A lone tyrosine sat on a helix of our target, a bacterial ribosomal subunit interface protein, in a site that combined hydrophobic side chains with polar loops. A script tried swaps in an 87-residue minibinder against it, always on the best design so far, the parent sequence. Nothing was assayed; every structure and effect on binding was a model's prediction.

Here was the target: MMRVIFKNLDESTFARDLAIERLASVTERFPDLQNHRIDTTLSMENSPHQAGPDFFTVKVFINGKRYKSLILQKSAPSLYIALADVVEHLLEKLNRYGDKKRVKNQSKARKEKSIIAKVQDMKM

And here was the starting binder: ESSFFRAARRFIRAVRREFPDLAPLVRALERAVRAGGIRPVQDAIDRISDAIFSRLGGSPKPFSPELRKARRQFKFETAVVEALRAQ

The binder's fourth helix made most of the contacts. Its F76 nestled among target F6, L9, A15, L42, M44 and F56, its K75 paired with target D54, and its far end lay against that tyrosine, Y80. Every swap I mention was in the binder.

We began with D46N+S49A, and given that pair, the model expected essentially unaltered binding. Both positions, on helix 3, only grazed target Q50 before and after, so the charge and the hydroxyl apparently contributed little. The parent sequence stayed.

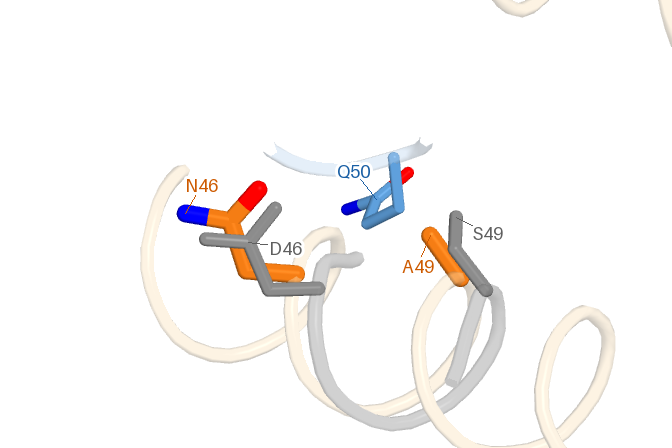
S49A and D46N beside target Q50, with old side chains gray, new ones orange and target residues blue. Dashes in these pictures mark polar contacts in a single prediction; the discussion ignores those that don't recur across predictions.

Relative to the parent sequence, F76K+A83V seemed to strongly disfavor complex formation in the model. No reliable pose emerged for this helix 4 variant. I suspect the cost of putting a charged lysine into the phenylalanine's hydrophobic pocket, though valine also added bulk where alanine had met target Y80.

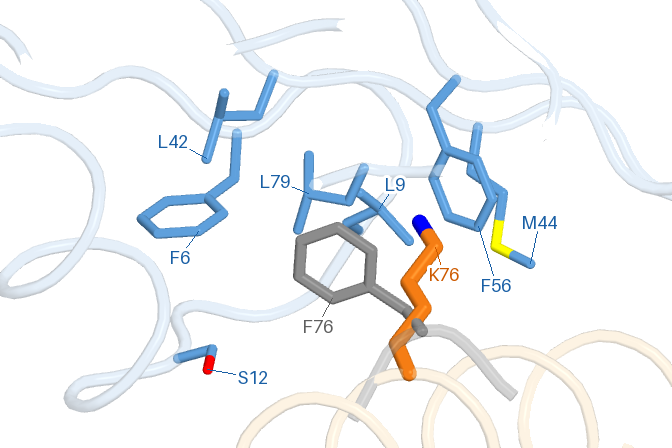
F76K laid onto the earlier pose, among target F6, L9, L42, M44 and F56.

The E77N+A83L variant, in round three, was predicted to show far weaker binding than the parent sequence. On helix 4, E77 had hydrogen-bonded to target S12, and A83 had rested on target Y80. The variant could not be placed with confidence. Asparagine may have been too short, or leucine too large.

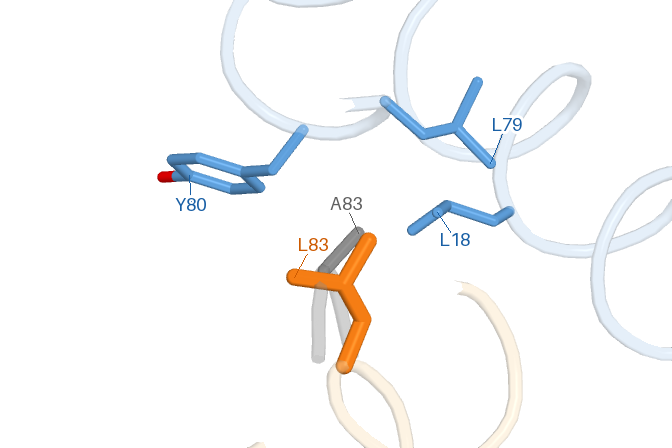
A83L with target L18, L79 and Y80.

After D46Q+D50H, the binder showed rough parity with the parent sequence in computed affinity, and neither swap was kept. On helix 3, glutamine still just brushed target Q50, while histidine gave up the aspartate's hydrogen bond to it. Binder R71 lost its bonds to Q50 too, suggesting that this network was dispensable here.

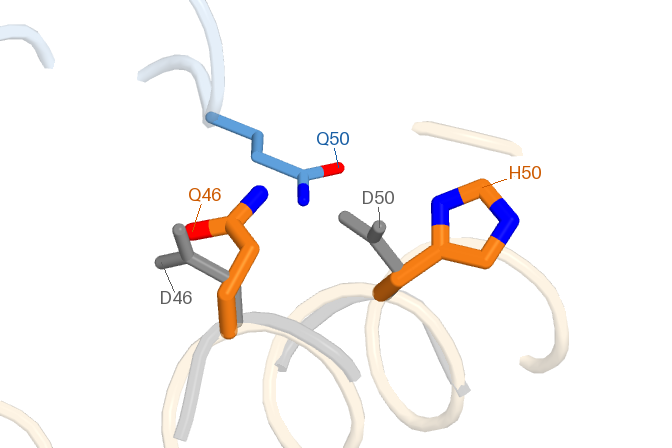
D50H and D46Q next to target Q50.

The model's guess for R72K+F76L was that it greatly weakened binding. On helix 4, R72 had bonded to the backbone of target N8 and leaned on L9 and N46. Lysine offered fewer hydrogen-bond donors, and leucine less surface for the pocket, but without a trustworthy pose either explanation remained conjecture.

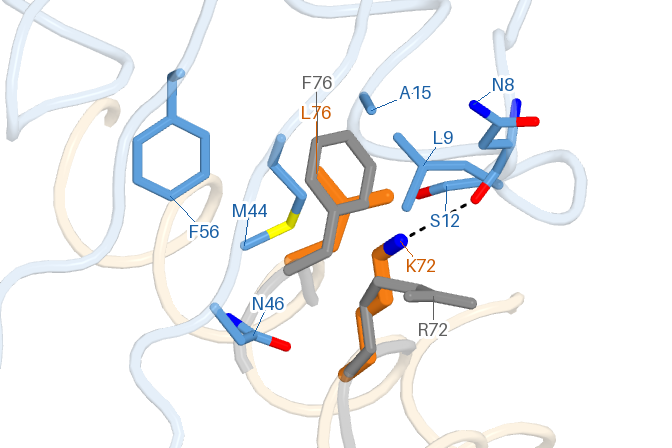
F76L and R72K among target N8, L9, M44, N46 and F56.

Given G57A+V80A, in round six, the model expected improved binding, and this became the parent sequence. Loop position 57 had no lasting target contact either way. On helix 4, alanine 80 kept the valine's contacts with target F14 and A15 but let go of L79. Meanwhile binder S3 gained hydrogen bonds to target T13, and binder F4 reached target F14, although some loop contacts faded. Perhaps the smaller side chain let helix 1 settle closer, or alanine stiffened the loop.

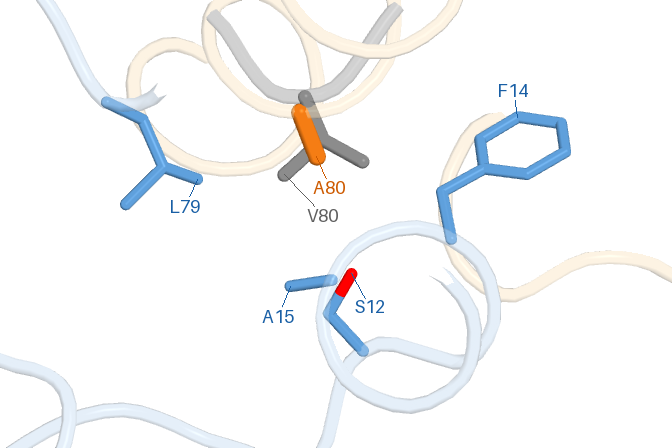
V80A with target S12, F14, A15 and L79.

Relative to that new parent sequence, F4W+F76L+L84I+A86V seemed to sharply disfavor the modelled complex. Tryptophan on helix 1 still met target F14. Along helix 4, however, leucine 76 lost target S12, L42 and M44, isoleucine 84 lost target L18, and valine 86 left target Y80. An underfilled pocket would fit both rounds containing F76L, though neither isolated it.

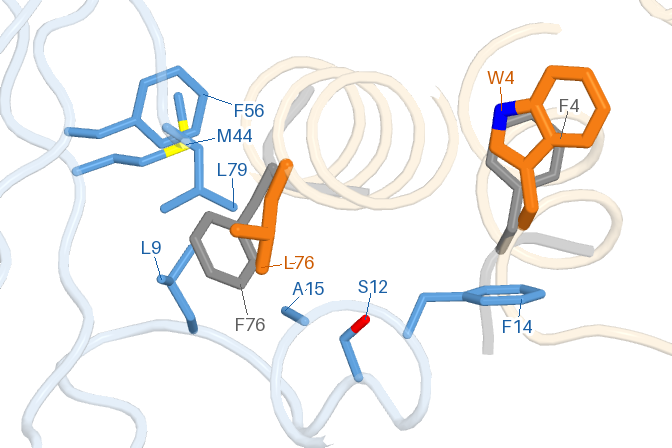
F76L and F4W with target L9, F14, A15, M44 and F56.

The I38G+R39K+Q42E+A86L variant was predicted to bind more strongly, and all four swaps were carried forward. The first three, in helix 3 and the loop before it, made no steady contact with the target before or after. Leucine 86, ending helix 4, lay on target Y80 as alanine had, plausibly covering more of the ring. Binder D46 and S49 also picked up target A51. I could not assign the gain to any single swap.

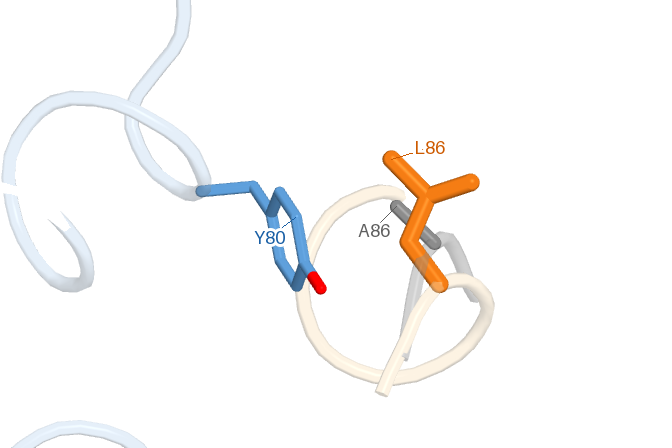
A86L against target Y80.

After R71K+F76Y+E77I+V81R, in round nine, the binder showed a large loss in predicted affinity, and its pose was uncertain. These helix 4 positions had held, respectively, the target's loop backbone around Q50, its pocket, its S12 and its F14. The swaps put a hydroxyl and a charge at hydrophobic contacts while removing hydrogen-bonding groups from polar ones, and any of that could have hurt.

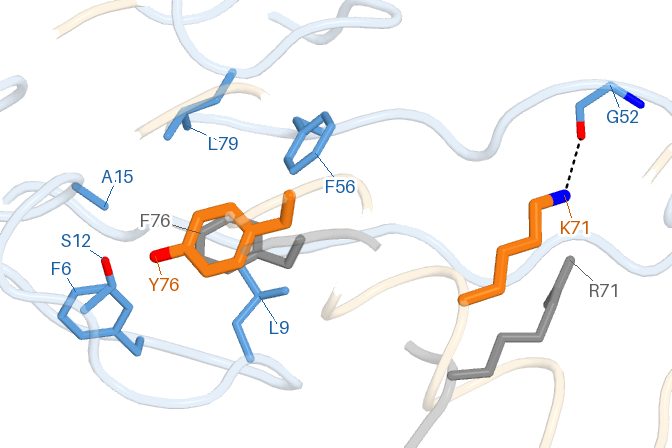
F76Y and R71K with target F6, L9, S12, A15, G52 and F56.

For R10M+A83R, the model's guess was much weaker binding. Methionine on helix 1 dropped the salt bridge to target D10. Arginine 83 on helix 4 reached target L18 as well as Y80, while binder L86 lost its hold on that tyrosine. Crowding seemed plausible, since valine and leucine at 83 had also accompanied steep declines.

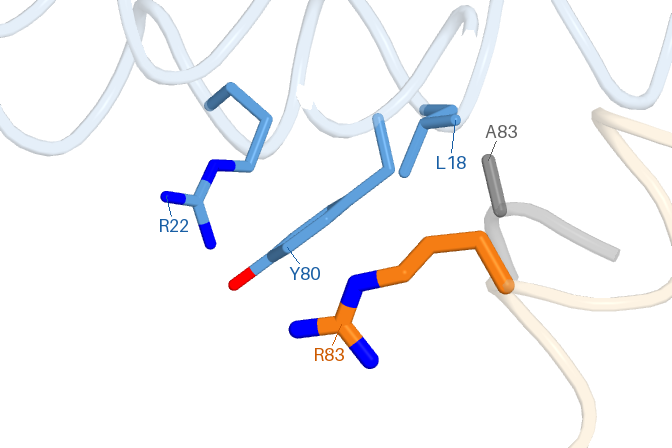
A83R among target L18, R22 and Y80.

Given R10N+D21E, the model expected improved binding, and the pair entered the parent sequence. Asparagine likewise gave up the bridge to target D10, and binder loop position 21 had no stable target contact in either form. The contacts did not explain the gain. Still, the bridge looked expendable, which pointed toward A83R as the previous round's trouble.

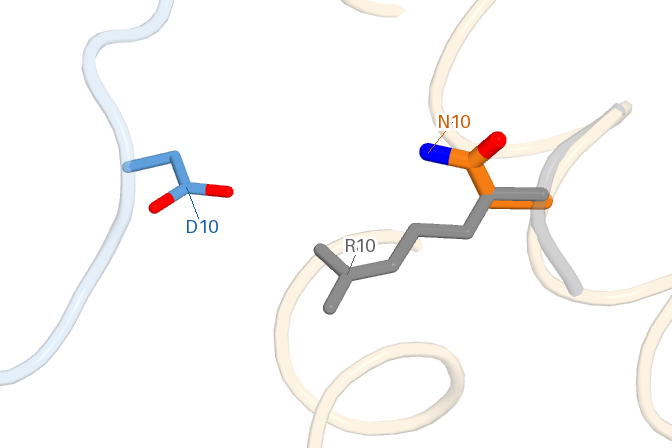
Binder R10N opposite target D10.

Relative to the parent sequence, F53T+K75M, in round twelve, seemed to disfavor complex formation in the prediction. On helix 3, F53 had covered target P48, H49 and Q50, and threonine held none of them. On helix 4, methionine kept target M44 but lost the lysine's salt bridge to D54 and hydrogen bond to the A51 backbone. Binder R71 took up target D54, apparently without making up the difference.

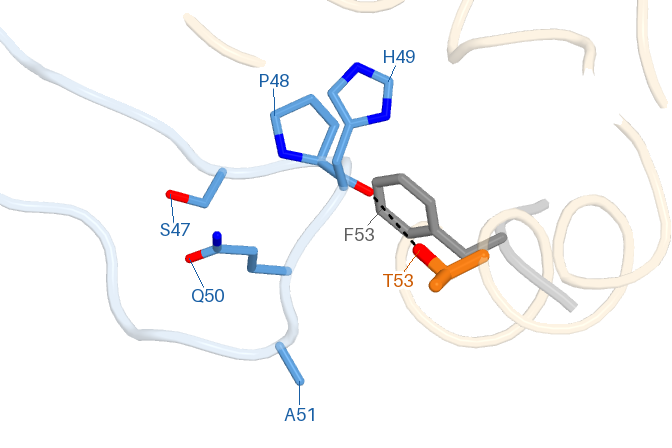
F53T beside target S47, P48, H49, Q50 and A51.

The A23G+R55E+A57G+L86A variant was expected to bind far more weakly than the parent sequence. Positions 23 on helix 2, 55 on helix 3 and 57 in the loop had no persistent target contacts before or after, and alanine 86 still touched target Y80. Glycines may have loosened the fold, the charge reversal may have mattered, or alanine may have covered too little of the tyrosine.

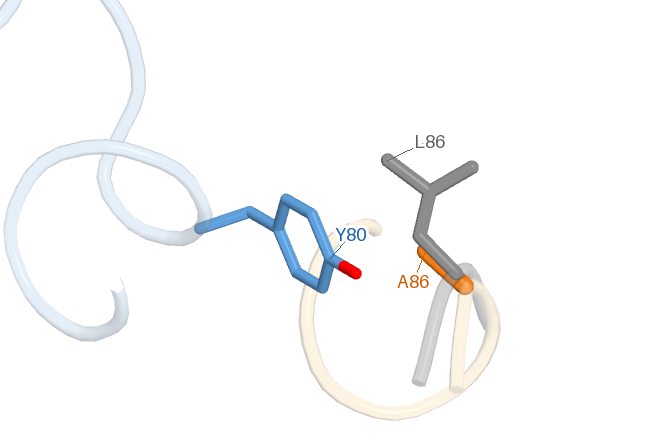
L86A against target Y80.

After K75G+Q87M, the binder showed a steep loss in modelled affinity. Glycine erased the lysine's contacts with target M44, A51 and D54, and probably destabilized helix 4. At the binder's tail, methionine traded a hydrogen bond to target E21 for packing against L18, E21 and R22, and the pose shifted. That extra packing evidently did not compensate.

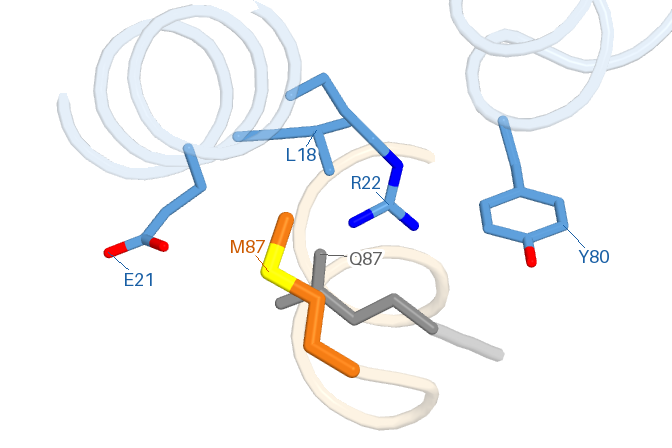
Q87M with target L18, E21, R22 and Y80.

The model's guess in round fifteen was that D46N+R71P+F76R+L84I greatly weakened binding. It found no dependable pose. Binder D46 and R71 had engaged target A51, and binder L84 had met target F14 and L18. My leading suspects were a proline disrupting helix 4 and an arginine bringing charge into the hydrophobic pocket.

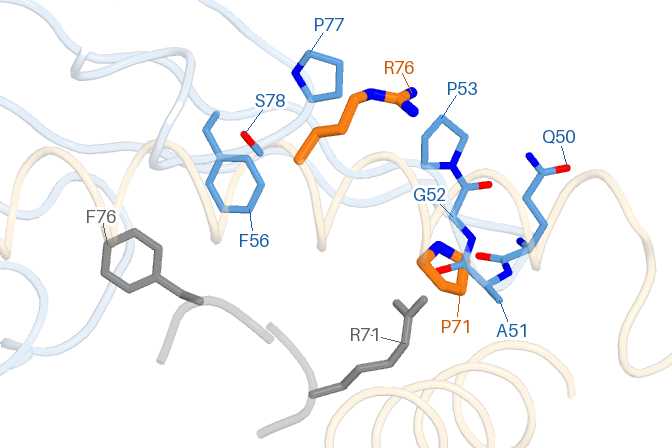
F76R and R71P laid onto the earlier pose, with target Q50, A51, G52, P53 and F56.

Given L84R+L86A, the model expected greatly diminished binding. Near the end of helix 4, arginine kept target F14 but lost L18, alanine stayed on target Y80, and binder Q87 lost its bond to target E21. Removing both leucines presumably left too little hydrophobic surface facing the target's helices.

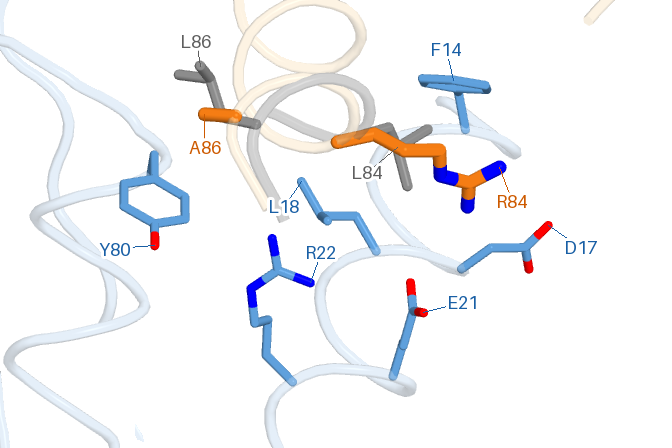
L84R and L86A with target F14, L18, E21 and Y80.

So the best design was the one from round eleven, predicted to bind far better than the start. It carried R10N+D21E+I38G+R39K+Q42E+G57A+V80A+A86L, and its interface was modelled with confidence.

Here was its sequence: ESSFFRAARNFIRAVRREFPELAPLVRALERAVRAGGGKPVEDAIDRISDAIFSRLAGSPKPFSPELRKARRQFKFETAAVEALRLQ

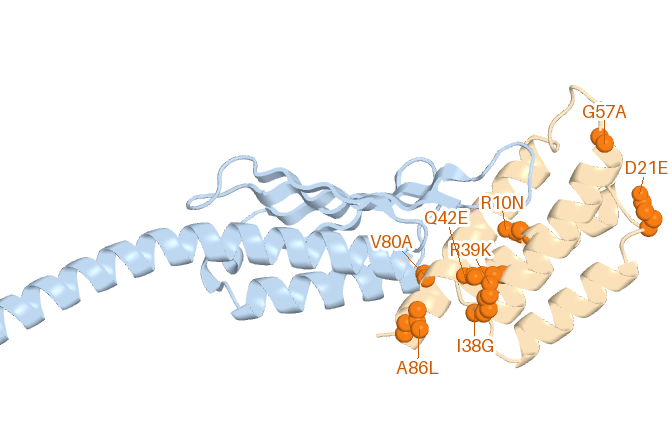
The whole final complex, with the target pale blue, the binder pale orange and side chains that differ from the start as orange spheres.

What, then, did this target want? The predictions favored a helix presenting phenylalanine at binder position 76 to the pocket around target F56. Every variant with lysine, arginine, leucine or tyrosine there fared far worse, although always alongside other swaps. They favored small alanines at binder 80 and 83, and leucines at 84 and 86 to cover target F14, L18 and Y80.

Around that core, the favored binder kept K75 for target D54, E77 for target S12, and both R71 and an aromatic F53 for the target loop around Q50. The salt bridge to target D10 appeared unnecessary. The things to avoid, as far as these combined swaps could tell us, were charge or a poor fit in the pocket, bulk at binder 83, loss of the leucines near the tail, and glycine or proline within the binding helix.